Design review of a nanobody against a LAGLIDADG homing endonuclease domain protein

Target sequence: MGAMAALAAEMDRREREDMTPMRLLVLLLGTMGEIKHKTRLQKYAFLADSQYSQSQDGSKTKDLVCRWKLHRCGPFSEYLDLCVREAMDARLVTASEIRANKSRHTTYRLTVRGNAEHRRLLQSRKRVSRSIRGLLARFQHDSSEAALAKLVAKTTLETNLPGPAHAAC

Starting nanobody (VHH): EVQLVESGGGLVQAGGSLRLFCAASGFDVRYYYMAWLRQAPGKRREWVALIKPNGRTYYAKSVKDRFTISRDNAKNTVSLQMNSLKPEDTAIYFCAKISPLATDYQFSWGQGTQVTVSS

Here is the predicted structure of the unmutated complex.
Amino acid sequence: MGAMAALAAEMDRREREDMTPMRLLVLLLGTMGEIKHKTRLQKYAFLADSQYSQSQDGSKTKDLVCRWKLHRCGPFSEYLDLCVREAMDARLVTASEIRANKSRHTTYRLTVRGNAEHRRLLQSRKRVSRSIRGLLARFQHDSSEAALAKLVAKTTLETNLPGPAHAAC
Amino acid sequence: EVQLVESGGGLVQAGGSLRLFCAASGFDVRYYYMAWLRQAPGKRREWVALIKPNGRTYYAKSVKDRFTISRDNAKNTVSLQMNSLKPEDTAIYFCAKISPLATDYQFSWGQGTQVTVSS
Repeated sequence: MGAMAALAAEMDRREREDMTPMRLLVLLLGTMGEIKHKTRLQKYAFLADSQYSQSQDGSKTKDLVCRWKLHRCGPFSEYLDLCVREAMDARLVTASEIRANKSRHTTYRLTVRGNAEHRRLLQSRKRVSRSIRGLLARFQHDSSEAALAKLVAKTTLETNLPGPAHAAC
Repeated sequence: EVQLVESGGGLVQAGGSLRLFCAASGFDVRYYYMAWLRQAPGKRREWVALIKPNGRTYYAKSVKDRFTISRDNAKNTVSLQMNSLKPEDTAIYFCAKISPLATDYQFSWGQGTQVTVSS
């Protein structure tokens, strides 16, 4: 208990970032209730990460917390994927597999423990929490897959991500 | 499954040196904070050394300049080089993986390795 508290305090001093991949993930799922498909999770995270960093003068790809790169079908973060796995291992997130029509997809949700983390985050990191929740509310007004894809494509061009030039689906 | 296995402990004379090893499996050490902690008989567990994903290191005041934490990404191991050992360094030493959560941290550690420094 004492050693863990002391080490956590040391880490907090060394990590001053308001936004982290784990905080983004918890805010996304806590705000939206659930996210269907890994690709939607990646897209919402990319938009939120990009929009949040735009509050900084001269925003750059290196300032994004999920370390995005351009993949064959758009931006992808291996770091976010690892973060999801960590959240599942820590019992913060569950993934359920649902077969719908001719496809399979994964639905991500916060657990009871994950929702408790979300509530604590809302209290301890109010500025980043308010920003991300506001952003997500705007995205939800435009909920179609096509509209989301268009916004992601536009944002991708604006961020100049590293990766294979002009790869396309 | 996350596993951490410490080794390299033993009996050593005061002023001597010892190197501890931590073999990690189930995760990639380069993406996490890794730490060494120790617990002396009848005492609270205390942190000793910390290494960040970017390679920067930090030490408790009691061991600074005597201990060095390092990481071998290719072997997925973390090490603690302990020099100028003192009897008060006698403890069980634990390797820890630290996973930041949204507002807290999750710690995983192994069973530890005993270091005994005789006077």

The target was a homing endonuclease LAGLIDADG domain-containing protein from unclassified Nitrososphaerota, possibly a single domain of it. Its N-terminal helix offered a hydrophobic strip of M4, L7, A8 and M11, bordered by the acidic D12 and E15. The nanobody covered this helix with Y33 of CDR1, L50, K52 and Y58 of CDR2, I98, Y105 and F107 of CDR3, and several framework residues. CDR1 also reached target L82 and E86, while CDR3 extended to target R23, V26, E86 and E117.

All structures and binding effects here were predicted by computation, and none was measured. Residues are numbered sequentially along each chain, without an antibody scheme. Each variant was made from and compared with the working design, the best one up to that point.

Y105N ranked far worse than the starting design. The tyrosine had lain against target A8, M11 and D12 and hydrogen-bonded to D12, whereas the asparagine variant could not be placed reliably. A short amide probably cannot cover this part of the helix as a ring does.

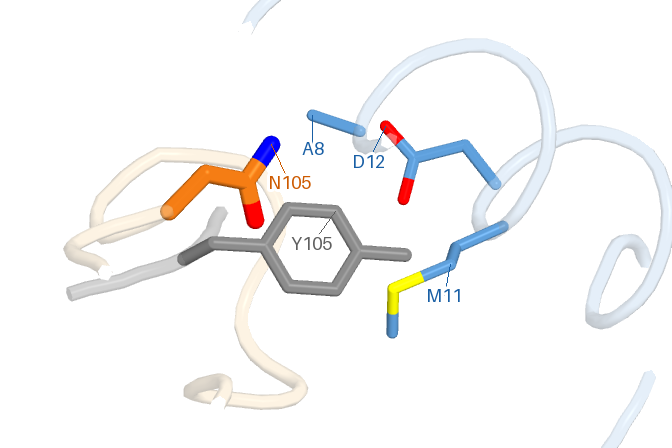
Y105N near target A8, M11 and D12, with the old side chain in gray, the new one in orange and target residues in blue. Only one of the repeated predictions is pictured each time, with dashes for its possible hydrogen bonds; the text follows the consensus of the predictions, so the two can differ.

T103Q left the ranking about the same and was not kept. Threonine had hydrogen-bonded to target E117 through both backbone and side chain and touched R120 and L121. Glutamine retained only the contact with R120, so the contacts do not explain why it was tolerated.

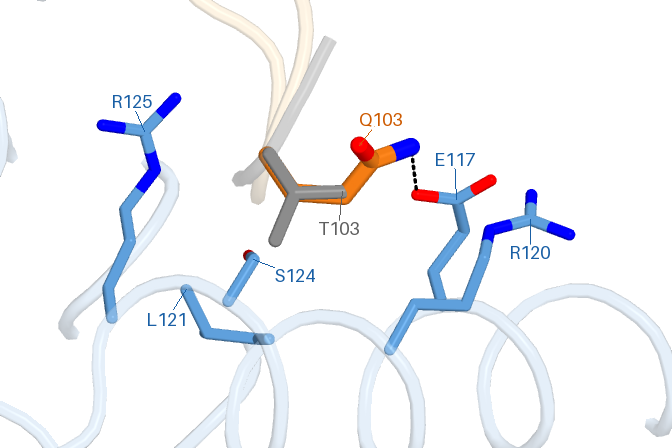
T103Q with target E117, R120 and L121.

With Y105V+F107W, the modelled interface deteriorated sharply. The original rings had together covered target M4, L7, A8, M11 and D12, and no dependable binding mode emerged without them. Shrinking one side chain, enlarging the other, or both could have been responsible.

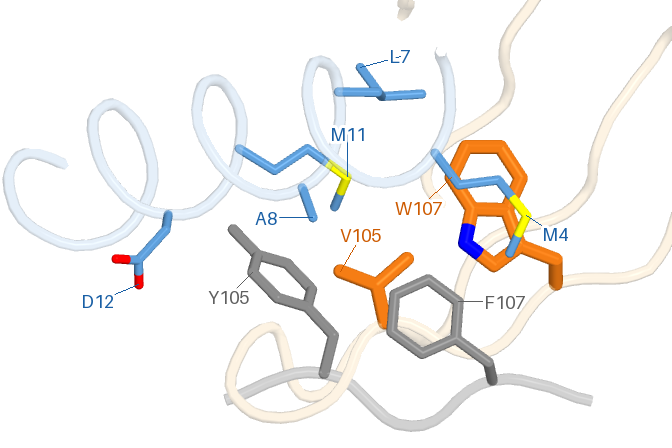
Y105V+F107W beside target M4, L7, A8, M11 and D12.

Y105D was predicted to diminish binding greatly. Its placement was uncertain, but aspartate would both uncover target A8 and M11 and bring a negative charge toward D12, the tyrosine's former hydrogen-bond partner.

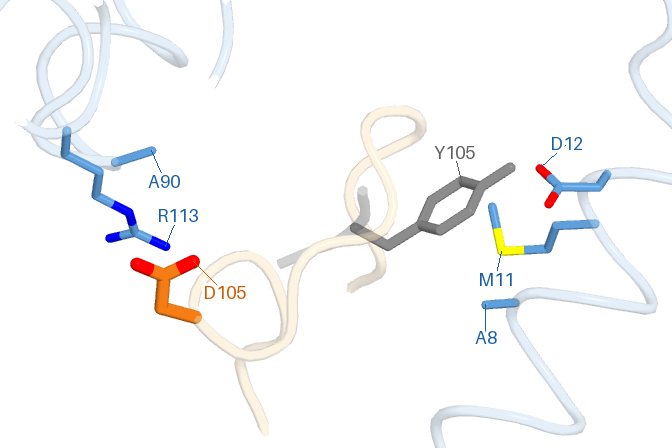
Y105D laid onto the earlier design's pose, near target A8, M11 and D12.

T103H+Y105V ranked worse. It replaced the threonine bonded to target E117 and the ring over target M11, and the resulting model was too uncertain to show new contacts. The earlier variants make the missing tyrosine the likelier cause, although neither change was tested alone.

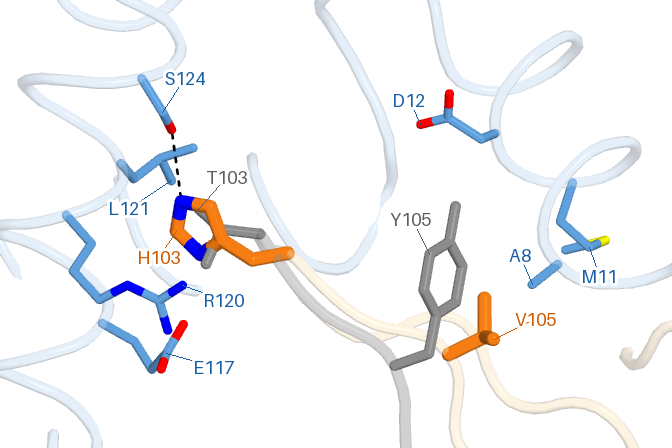
T103H+Y105V with target A8, M11, D12, E117 and R120.

A102E made the modelled interface deteriorate badly. Alanine had rested against target V26 while its backbone hydrogen-bonded to target R23; with glutamate, no trustworthy pose was found. A carboxylate may be hard to accommodate beside the nonpolar V26 and acidic E117 of the target, even with arginines nearby.

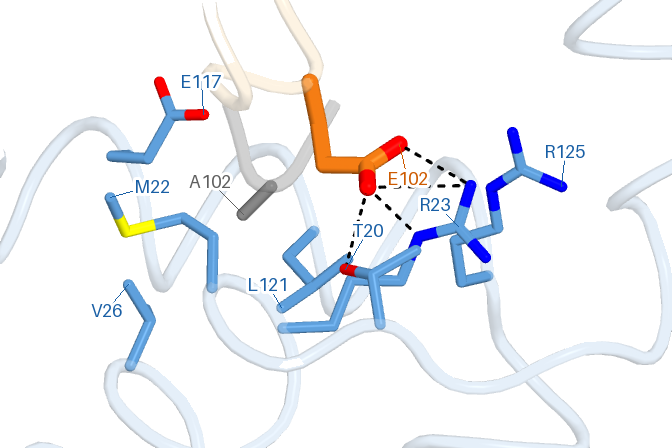
A102E among target M22, R23, V26, E117 and L121.

Y31L+P53T ranked better and became the working design. Where binder Y31 had touched only target L82, leucine met Y79, L82, C83 and E86. Binder P53 had lacked a steady partner, but T53 formed a backbone hydrogen bond to target R67. The whole pose shifted, adding backbone hydrogen bonds from binder D28 and R30 to target E86 and Y79, respectively, while binder K97 lost its salt bridge to E86 and binder Y33 its hydrogen bond to target E15. The gain could not be assigned to either change alone.

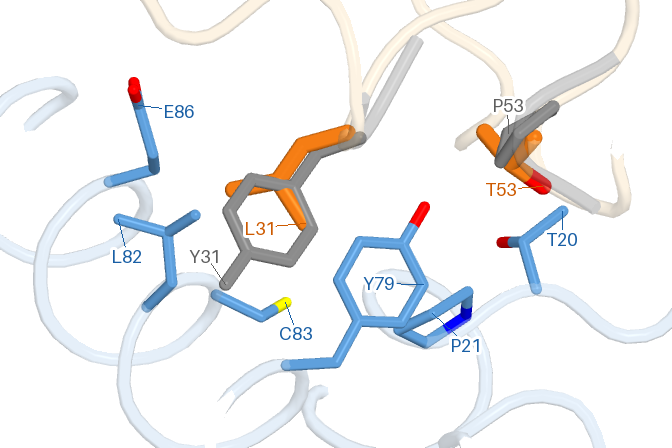
Y31L+P53T near target Y79, L82, C83 and E86, with the old binder laid onto the new pose.

S99V was predicted to boost binding greatly and was carried forward. Serine had hydrogen-bonded to target E86 at the start but had no lasting contact in the working design. Valine settled against E86, and the pose moved again. Binder Y32 came to rest on target L82 and E86, binder Y33 regained its bond to target E15, and the recent backbone bonds from binder D28 and R30 were lost. The branched, nonpolar side chain probably filled space along the E86 side chain and helped seat CDR1.

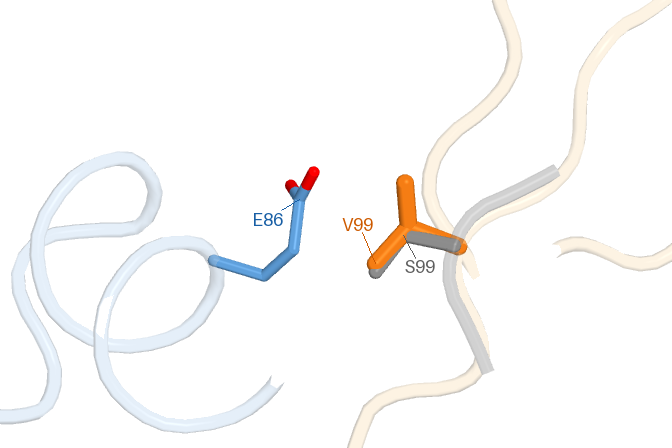
S99V beside target E86, with the old binder laid onto the new pose.

Y32L+L101I ranked far worse. Leucine at 32 still touched target E86 but gave up the tyrosine's hydrogen bond to it and the contact with target L82. Position 101 moved from target A90 to L92 and E117. The lost tyrosine contacts are a plausible cause, though isoleucine's different branching may also have mattered.

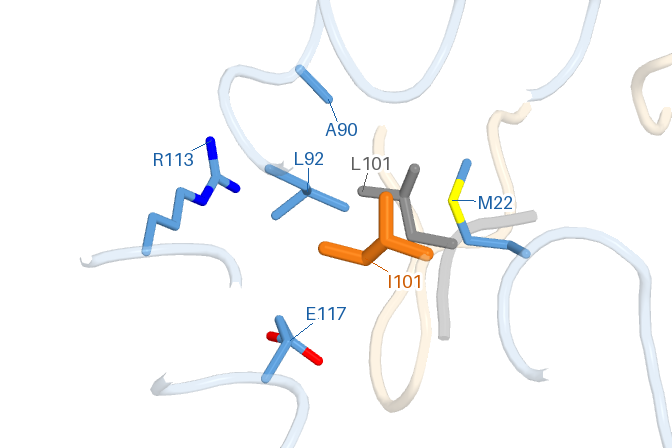
L101I with target A90, L92 and E117.

The modelled interface deteriorated with Y58D. Aspartate formed a salt bridge with target R14, where the ring had rested, but binder Y33, W47 and L50 lost contact with target M11, A6 and L7, respectively. The charge pair apparently did not compensate for a looser fit along the helix.

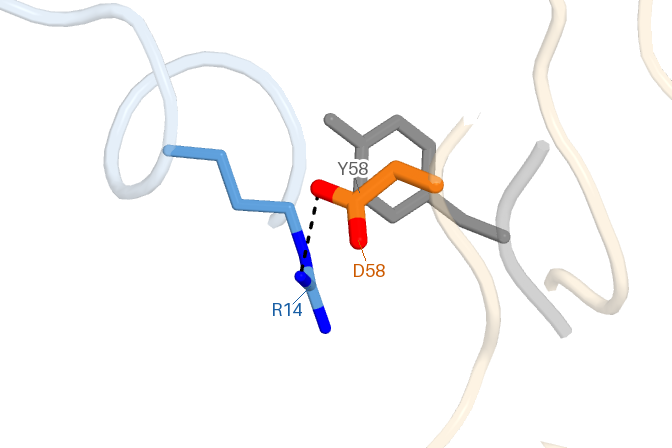
Y58D beside target R14.

F107T was predicted to diminish binding severely. Phenylalanine had spanned target M4 and L7, whereas threonine reached only M4. Binder K52 and Y58 gained contacts with target E15, but binder Y33 let go of it, and binder I98 slid from target M11 to M4. This suggests that the ring helped hold its neighbours in register.

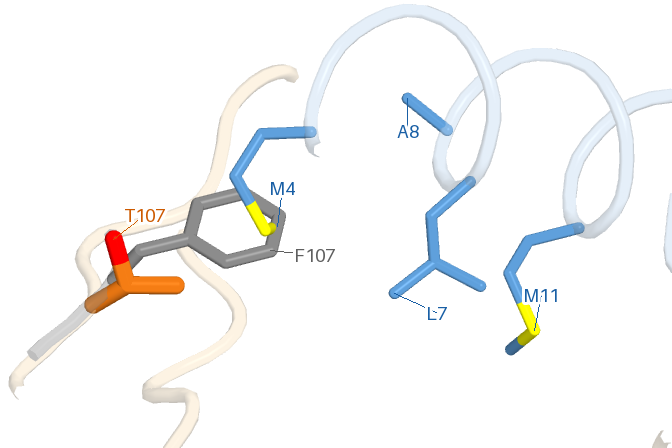
F107T near target M4, L7, A8 and M11.

L31Y improved the modelled interface, so this return to the starting residue entered the working design. Tyrosine kept leucine's contacts with target Y79 and L82, reached R67 and hydrogen-bonded to E78. Binder T53 also gained a hydrogen bond to target Y79, and binder F107 a contact with target M11. Since the same tyrosine had originally touched only L82, the shifted pose seems to have given its ring and hydroxyl more to do.

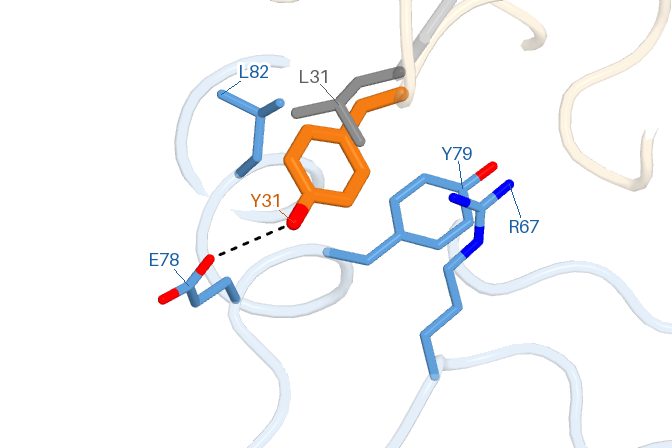
L31Y with target R67, E78, Y79 and L82.

Y33L+I98Y ranked far worse. Leucine at 33 stayed on target M11 but lost E15 altogether, while the new tyrosine at 98 covered target A8 as well as M11. Farther away, binder R30 and T53 lost their hydrogen bonds to target R67, and T53 its bond to Y79. Either the missing polar anchor or the extra bulk could have unsettled the fit.

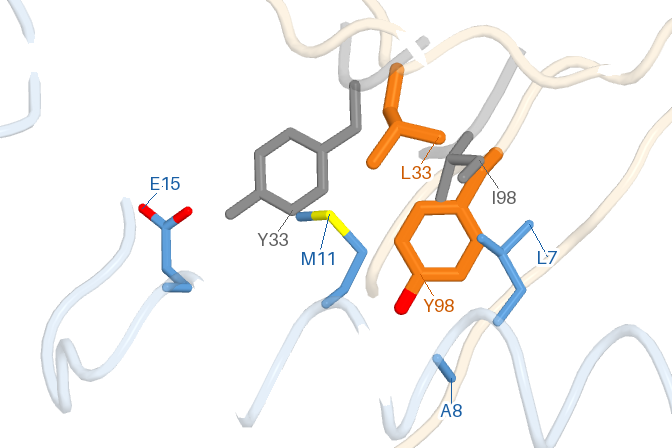
Y33L+I98Y beside target L7, A8, M11 and E15.

R30K+Y33F was predicted to diminish binding. Lysine kept the backbone hydrogen bond to target R67 and removed a close approach of positive charges. Phenylalanine remained on target M11 but neither touched nor bonded to E15, and binder Y105 lost E15 too. The missing hydroxyl is the likelier cause, although it was not isolated.

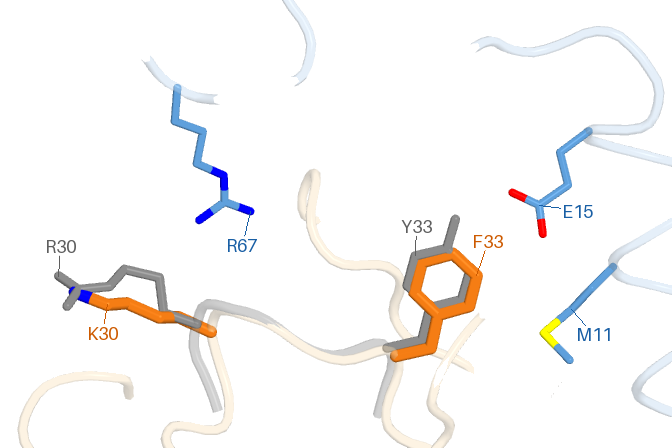
R30K+Y33F with target M11, E15 and R67.

Under Y31R+L101T, the modelled interface deteriorated steeply. Arginine stayed against target Y79 and L82 and formed a salt bridge with E86, but gave up R67 and the hydrogen bond to E78. Threonine at 101 left target A90 and only grazed M22 and R23, while binder T53 came away from target Y79. As with Y58D, a new salt bridge seemingly failed to offset the accompanying losses.

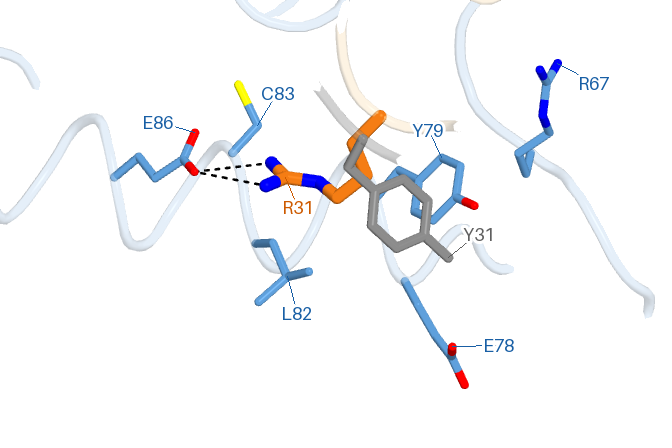
Y31R among target R67, E78, Y79, L82 and E86.

T53V ranked about level with the working design, which kept threonine. Valine preserved the backbone bond to target R67 and the contact with Y79. The hydrogen bond to Y79 disappeared, as did the one from binder R30 to target R67, so the threonine hydroxyl appears dispensable.

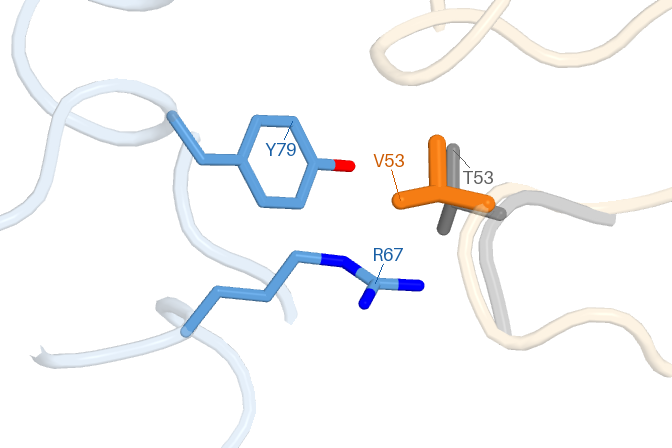
T53V beside target R67 and Y79.

Predicted binding was essentially unchanged by A102L, and alanine was retained. Leucine kept the backbone bond to target R23 and added M22 and L121 to the contacts with V26 and E117, but binder T103 lost its hold on E117. These effects may have cancelled. Room for leucine suggests that glutamate's charge, more than its size, was the earlier problem, though the pose had since moved.

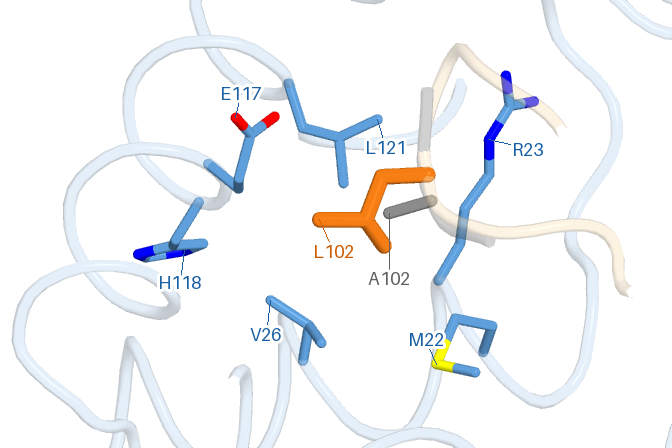
A102L with target M22, R23, V26, E117 and L121.

Y105G ranked far worse. The tyrosine had by then lain across target A8, M11 and E15, and glycine made no persistent contact. Binder Y33 also stopped resting against target E15, and binder F107 against M11. Because Y105 no longer bonded to target D12 in the working design, its value probably lay mainly in the ring's coverage.

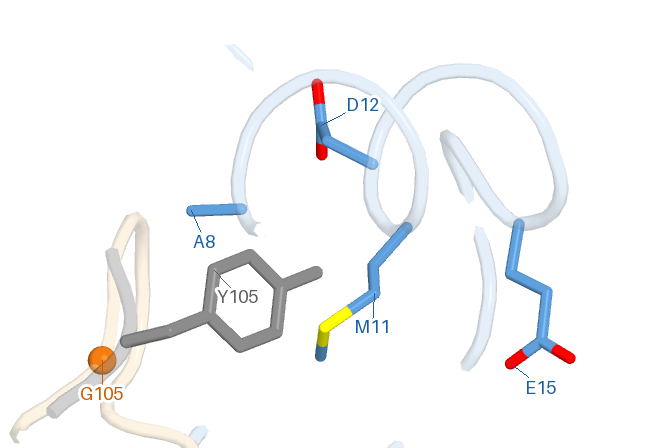
Y105G near target A8, M11, D12 and E15.

The best design overall carried P53T+S99V, with position 31 back at tyrosine. It ranked far better than the start, and its interface was predicted with confidence.

Final sequence: EVQLVESGGGLVQAGGSLRLFCAASGFDVRYYYMAWLRQAPGKRREWVALIKTNGRTYYAKSVKDRFTISRDNAKNTVSLQMNSLKPEDTAIYFCAKIVPLATDYQFSWGQGTQVTVSS

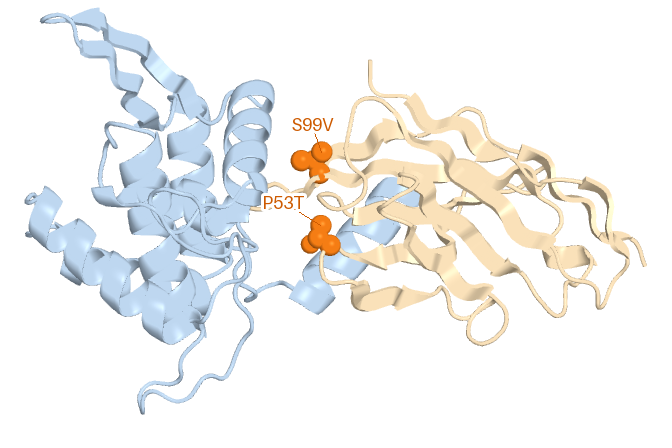
The final complex, with the target in pale blue, the binder in pale orange and the side chains changed by P53T+S99V as orange spheres.

The predictions favor a binder that covers the target's N-terminal helix with aromatic side chains: Y105 over target A8 and M11, F107 over M4 and L7, and Y58 against R14. They also favor tyrosines that combine surface contact with a hydrogen bond to a glutamate, pairing binder Y31, Y32 and Y33 with target E78, E86 and E15, respectively, although 32 and 33 were changed only in combination with other positions. Valine at binder 99, against target E86, gave the clearest single gain. Binder position 53 accepted threonine or valine, 102 alanine or leucine, and 103 threonine or glutamine. The models argue against small or short polar replacements for the rings at 105 and 107, against an acid at 102, and against trading a well-seated aromatic side chain for a salt bridge.